Substitutions in a minibinder against Trichinella major sperm protein

The target is major sperm protein from Trichinella, possibly a single domain of it: MPKMKDSENVNEAEEKKSSAFVSVNEEDVDEQPARGKKFLLQPCSRISFNAPFAFTQKTHIRIVNTSDVPFAWMLTKNVSSVIFISPQNGCLQPNESIIVDVEMNPFKGELKETDKLYFLAAEAEFLPNSHNFPPFDVKHFLHGELIGKKVLNIHYNF

The starting design is an 84-residue minibinder: NNFGEKVELVILRSDDVLVIIVFPEEGGIESEMRFLYADGKLYKVLENGEEKEITPEEFKEIIRDLTDDEELIREFDEAVKEFN

The site on the target combines strand residues, including Met74, Thr76, Lys116, Tyr118, Leu120 and Lys149, with a short helix carrying Val138, Lys139, Phe141, Leu142 and His143. Gly144 and Leu146 lie in the loop after that helix. The binder meets this surface mainly with its strands. All structures and binding changes here come from computer prediction, and none is measured. Each variant is built on and compared with the incumbent, the best design up to that point.

The first variant changes Val45 to Lys in the binder's fourth strand, where the valine rests against the target's Leu142. This variant is predicted to bind more strongly than the starting design, and it becomes the incumbent. Lys45 keeps the packing and adds a hydrogen bond to the backbone of Leu142, while the binder's Glu51 loses its bond to the target's His143. Lysine probably suits the spot because its carbon chain can cover the leucine while its amine reaches a free carbonyl near the helix end.

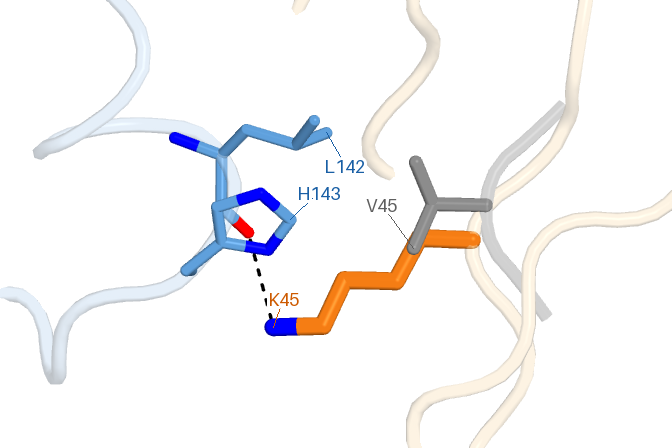
Val45 to Lys beside the target's Leu142 and His143, with the old side chain gray, the new one orange and target residues blue. Dashes in these pictures mark polar contacts in a single prediction; the text counts only contacts that most of the models share.

Next is Phe35 to Tyr in the third strand, at a residue that only grazes the target's Leu142. After this substitution the predicted affinity is lower, and Phe35 stays. The tyrosine makes the same marginal contact, so the interface does not explain the loss. The hydroxyl may be awkward within the binder itself.

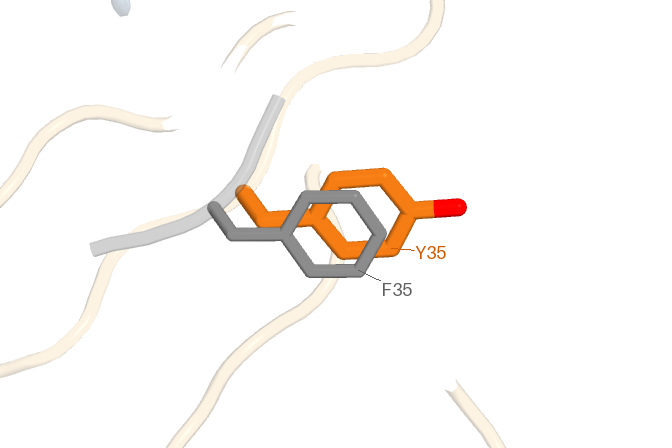
Phe35 to Tyr, with no target residue near enough to be drawn.

The third variant combines Ser14 to Gly, Ile29 to Val, Met33 to Gln and Arg34 to Lys. In the loops, Ser14 lies against the target's Val138, and Ile29 against its Leu146 through Lys149. In the third strand, Met33 has no lasting target contact, while Arg34 hydrogen bonds to the target backbone at Phe141, Leu142 and Gly144 and lies across Leu142 and Leu146. Owing to these substitutions the modelled complex strengthens, and all four pass into the new incumbent.

Gly14 now just brushes Val138, and neither Val29 nor Gln33 engages the target. Lys34 keeps the arginine's packing and its bonds to Phe141 and Gly144. Elsewhere, the binder's Glu8 gains packing on the target's Tyr118 and its Leu12 on Leu120, while its Ile21 leaves Phe141. Smaller loop residues may let the first strand settle better, but no single substitution can take the credit.

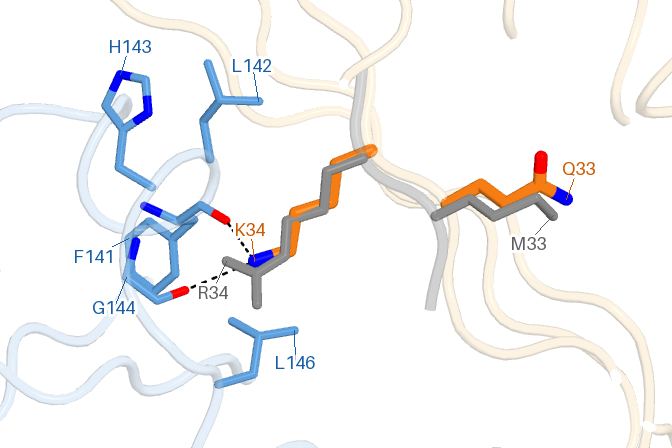
Arg34 to Lys and Met33 to Gln, with the target's Phe141 through Gly144 and Leu146.

Arg13 to Pro alters a first-strand residue that sits at the fringe of the target's Met74 and Val138. The bottom line is much poorer predicted binding, and the substitution is dropped. No reliable bound arrangement emerges. Since the arginine touches so little, the likely cause is the backbone: proline lacks an amide hydrogen and fits poorly in a strand.

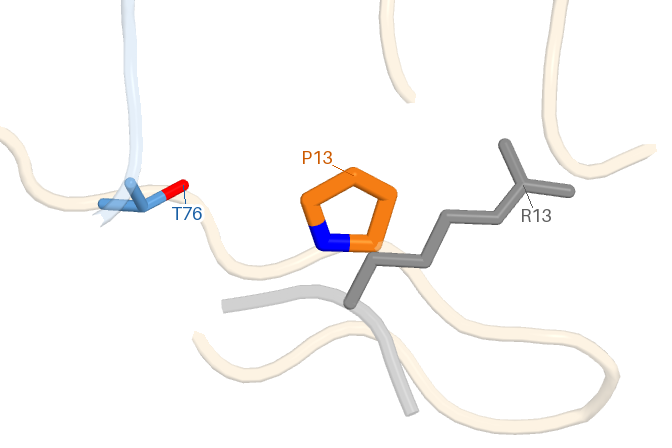
Arg13 to Pro near the target's Thr76, with the variant overlaid on the incumbent's pose.

Lys34 to Arg restores the original residue where the lysine bonds to the target backbone at Phe141 and Gly144 and covers Leu142 and Leu146. This variant is expected to bind on par with the incumbent, which keeps Lys34. Arginine retains those contacts and regains the bond to Leu142. Either long, positive side chain seems able to cap the helix end, so the earlier gain probably owes more to the other three substitutions.

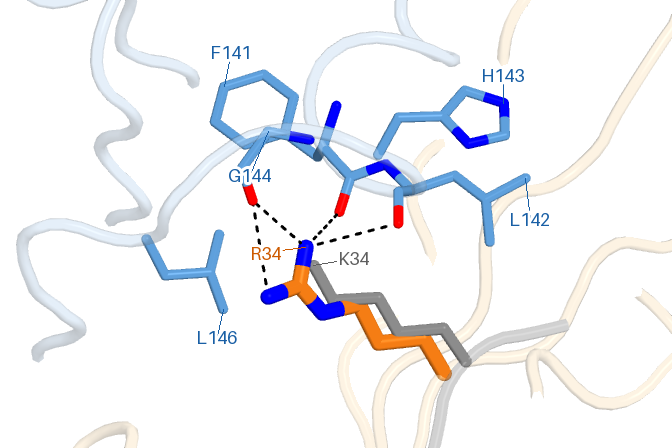
Lys34 to Arg, with the target's Phe141 through Gly144 and Leu146.

Leu12 to Asn replaces a first-strand side chain nestled among the target's Met74, Thr76, Leu120, Val138 and Phe141. After this substitution the computed affinity is far lower, and Leu12 stays. Asn12 holds on to Met74 alone, and the binder's Phe23 also loses the target's Leu120. This largely hydrophobic pocket probably gives a polar amide little in return for shedding its water.

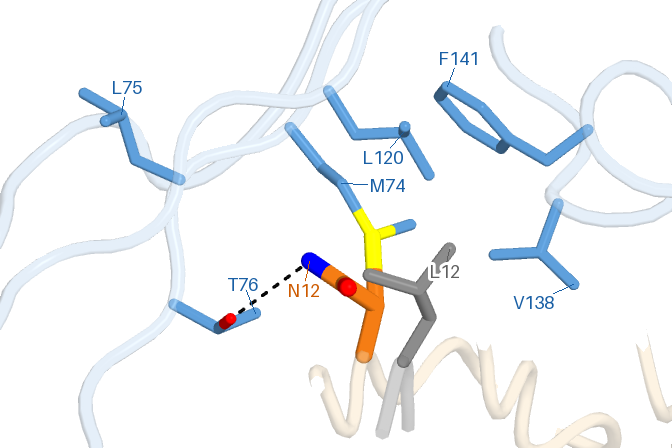
Leu12 to Asn among the target's Met74, Leu75, Thr76, Leu120, Val138 and Phe141.

Another variant brings together Glu8 to Asp, Phe35 to Glu, Leu36 to Lys and Glu75 to Asp. In the first strand, Glu8 forms a salt bridge with the target's Lys116 and both hydrogen bonds to and packs against Tyr118. Leu36 rests on the target's Leu142, which Phe35 only skims, and the helical Glu75 is just within reach of the target's Asn78. With these substitutions the predicted complex weakens greatly, and none is kept.

Asp8 and Lys36 preserve their predecessors' contacts, while Glu35 and Asp75 make no lasting ones. The binder shifts, however. Among other changes, its Asp16 pairs with the target's Lys139, its Ile11 loses a backbone hydrogen bond to the target's Thr76, and its Leu12 leaves that threonine. Charging two hydrophobic strand positions may unsettle the sheet, though the causes cannot be separated.

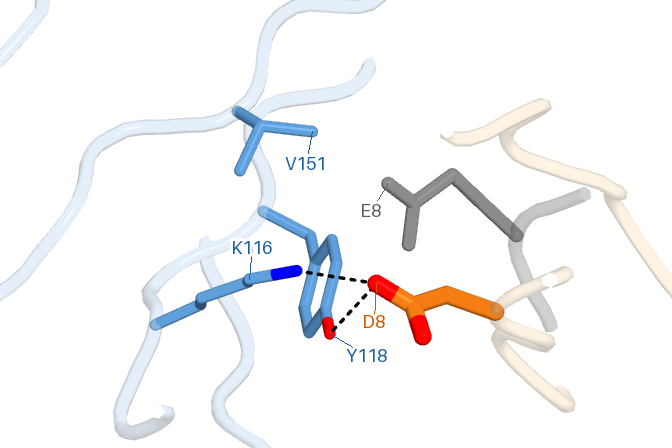
Glu8 to Asp, with the target's Lys116, Tyr118 and Val151.

Phe3 to Tyr, Lys6 to Arg, Lys34 to Ile and Glu51 to Gln come next as a group. In the opening loop, Phe3 lies against the target's Tyr118 and Lys149 through Val151, and Lys6 sits near the like-charged Lys116. Lys34 caps the target helix, and Glu51, in the fifth strand, lightly touches its Leu142 and His143. The net prediction is much poorer binding, so the incumbent stands. The variant has no dependable docked position. Ile34 is a plausible suspect because its side chain cannot donate hydrogen bonds, but it is not tested alone.

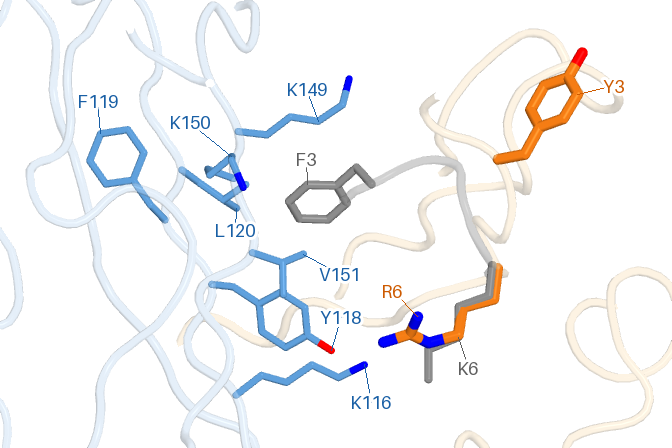
Phe3 to Tyr and Lys6 to Arg, overlaid on the incumbent's pose, near the target's Lys116, Tyr118 through Leu120 and Lys149 through Val151.

Glu8 to Lys reverses the charge of the residue that engages the target's Lys116 and Tyr118. This variant is predicted to bind more weakly than the incumbent and is set aside. Lys8 finds no stable partner, and the loss spreads along the strand: the binder's Val10 leaves Tyr118, and its Ile11 and Leu12 let go of the target's Thr76. The binder's Ile21 does regain the target's Phe141. The glutamate probably helps hold this strand in place.

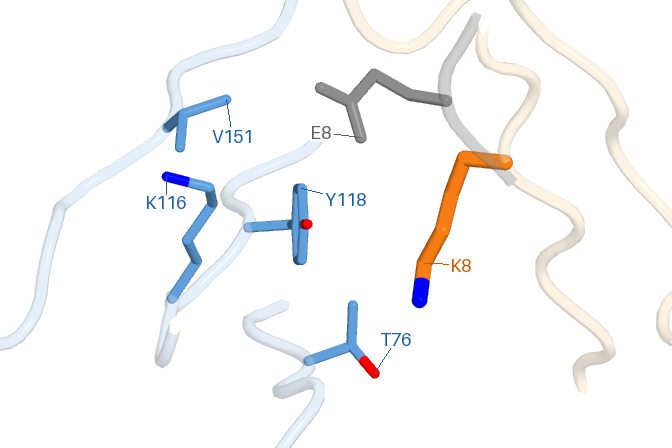
Glu8 to Lys, with the target's Thr76, Lys116, Tyr118 and Val151.

Ile11 to Glu changes the residue whose backbone hydrogen bonds to the target's Thr76. After this substitution the modelled affinity is far lower, and Ile11 stays. Glu11 scarcely reaches Thr76, and the binder's Phe23 loses the target's Leu120 and Leu146. Glutamate has the same backbone atoms, so the effect is presumably indirect. The branched, hydrophobic isoleucine may be better at keeping the strand in shape.

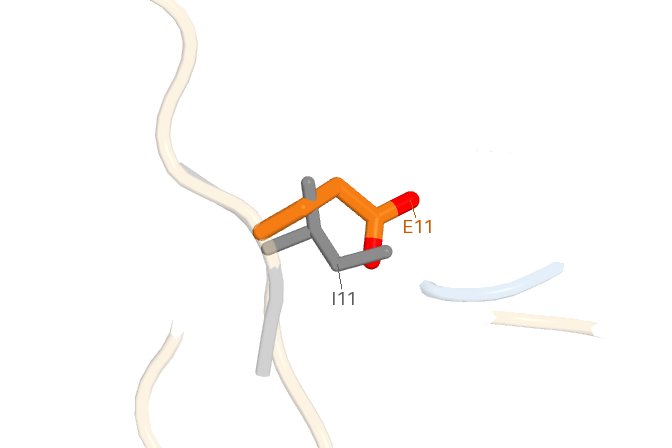
Ile11 to Glu, with no target residue close enough to be shown.

The next variant carries Phe3 to Tyr, Val17 to Ala, Lys34 to Arg and Glu61 to Gln. Phe3 lies on the target's Tyr118 and Lys149 through Val151, the loop residue Val17 touches its Lys139, and Lys34 caps its helix. Glu61, in the binder's first helix, has no lasting target contact. With these substitutions the computed complex holds about as well as before, and the incumbent is unchanged.

Tyr3 and Gln61 do not engage the target, Ala17 grazes its Val138, and Arg34 again adds the bond to Leu142. The binder's Leu36 picks up the target's Lys139, while its Leu12 loses Val138. The contacts of Phe3 and Val17 therefore look dispensable, unless the other changes compensate.

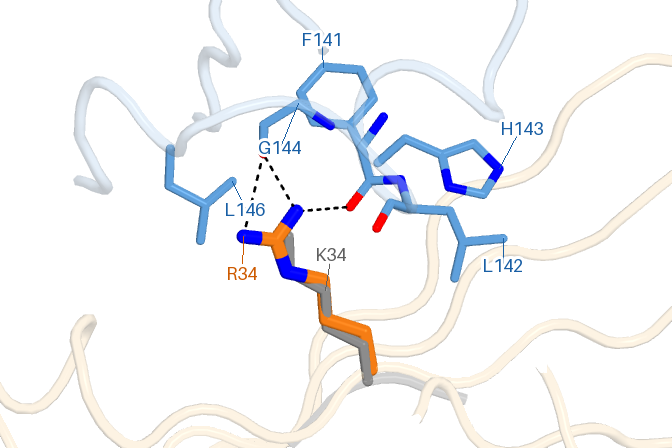
Lys34 to Arg in the combined variant, with the target's Phe141 through Gly144 and Leu146.

Leu12 to Pro returns to the pocket lined by the target's Met74, Thr76, Leu120, Val138 and Phe141. The bottom line is far poorer predicted binding, and the leucine remains. The binder finds no convincing placement. Proline probably both underfills the pocket and distorts the strand beside the backbone bond made by the binder's Ile11.

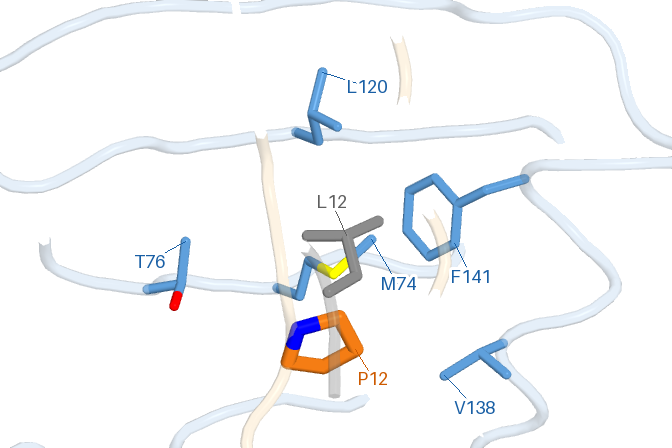
Leu12 to Pro among the target's Met74, Thr76, Leu120, Val138 and Phe141.

Asn1 to Ser, Phe3 to Tyr, Glu8 to Leu and Leu12 to Pro are then combined. Asn1 skims the target's Lys150, Val151 and Asn153, Phe3 and Glu8 both meet its Tyr118, Glu8 pairs with its Lys116, and Leu12 fills the pocket. This variant is expected to bind far more weakly than the incumbent and is discarded. Again no trustworthy pose appears. Pro12 does the same alone, so little can be learned about the other three.

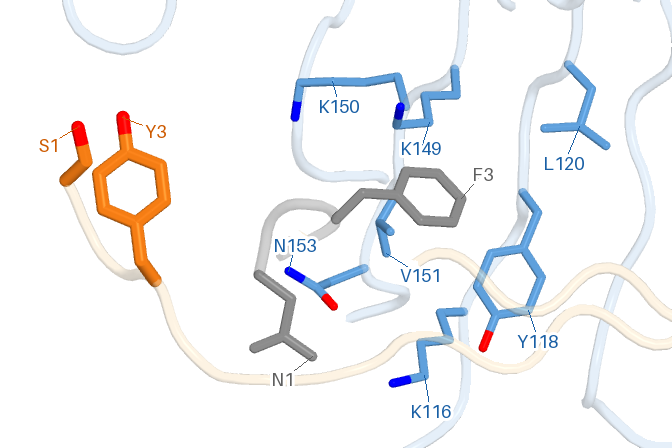
Phe3 to Tyr and Asn1 to Ser, overlaid on the incumbent's pose, near the target's Lys116, Tyr118, Leu120, Lys149 through Val151 and Asn153.

Glu8 to Pro replaces the side chain that bonds to the target's Lys116 and Tyr118. After this substitution the predicted affinity is lower, and Glu8 stays. Pro8 makes no lasting contact. The binder's Val7 takes over from Val10 on Tyr118, and its Ile11 and Leu12 release the target's Thr76. The resemblance to Lys8 suggests that losing the glutamate matters more than what replaces it.

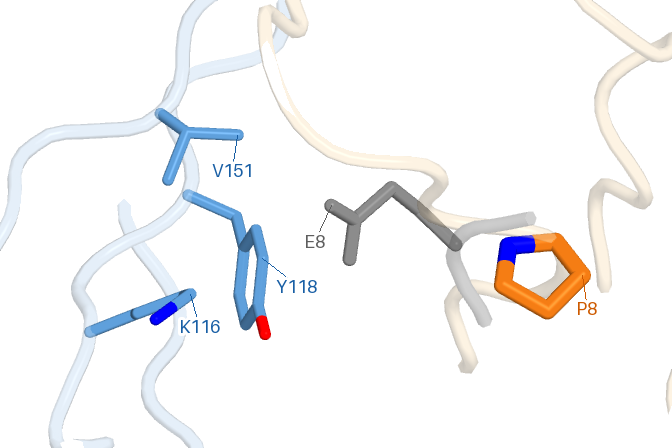
Glu8 to Pro, with the target's Lys116, Tyr118 and Val151.

Asn1 to Gln, Phe3 to Tyr, Glu8 to Leu and Glu75 to Gln make up another variant. Asn1 and Glu75 only brush the target, around Val151 and at Asn78 respectively, while Phe3 and Glu8 share its Tyr118 and Glu8 pairs with its Lys116. Owing to these substitutions the modelled complex weakens, and none is adopted.

Leu8 still rests on Tyr118 but makes no polar bonds, and the other three new residues have no stable contacts. The binder shifts: its Pro24 gains a backbone bond to the target's Lys149, its Val10 moves from Tyr118 to Met74, and its Ile11 and Leu12 lose Thr76. This fits the other glutamate losses, although Leu8 is not isolated here.

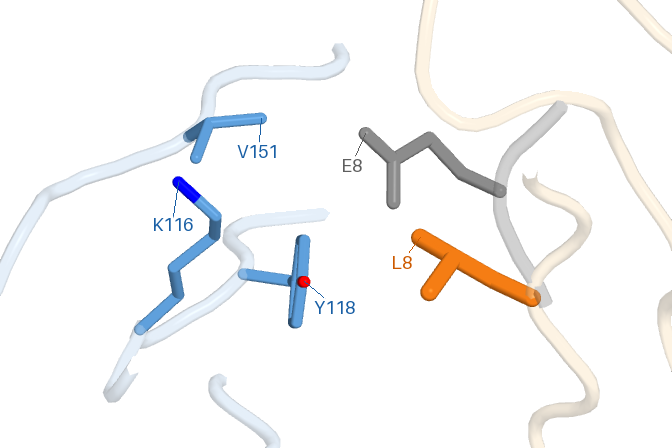
Glu8 to Leu, with the target's Lys116, Tyr118 and Val151.

The best design overall is the third variant, which differs from the start by Ser14 to Gly, Ile29 to Val, Met33 to Gln, Arg34 to Lys and Val45 to Lys. It is predicted to bind better than the start, with a confidently modelled interface.

Its sequence is: NNFGEKVELVILRGDDVLVIIVFPEEGGVESEQKFLYADGKLYKKLENGEEKEITPEEFKEIIRDLTDDEELIREFDEAVKEFN

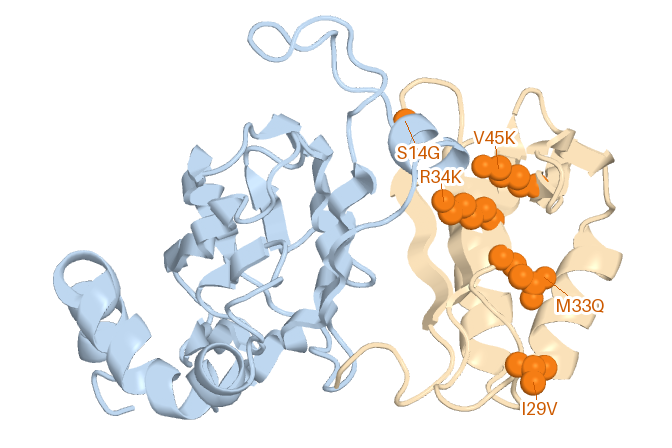
The final complex, with the target pale blue, the binder pale orange and side chains that differ from the start as orange spheres.

The predictions favor a binder whose first strand lies securely along the target's Thr76 and Tyr118. That means leucine at binder position 12 for the hydrophobic pocket, isoleucine at 11 to support the backbone bond, and glutamate at 8 for the target's Lys116 and Tyr118. At the end of the target helix they favor long, positive hydrogen bond donors: lysine or arginine at binder position 34 and lysine at 45. The binder's Val10, Val19, Phe23 and Leu36 supply further hydrophobic packing, though none is varied alone, and its Phe35 is preferred to tyrosine. The predictions argue against proline at 8, 12 or 13, asparagine at 12, glutamate at 11 and giving up the negative charge at 8.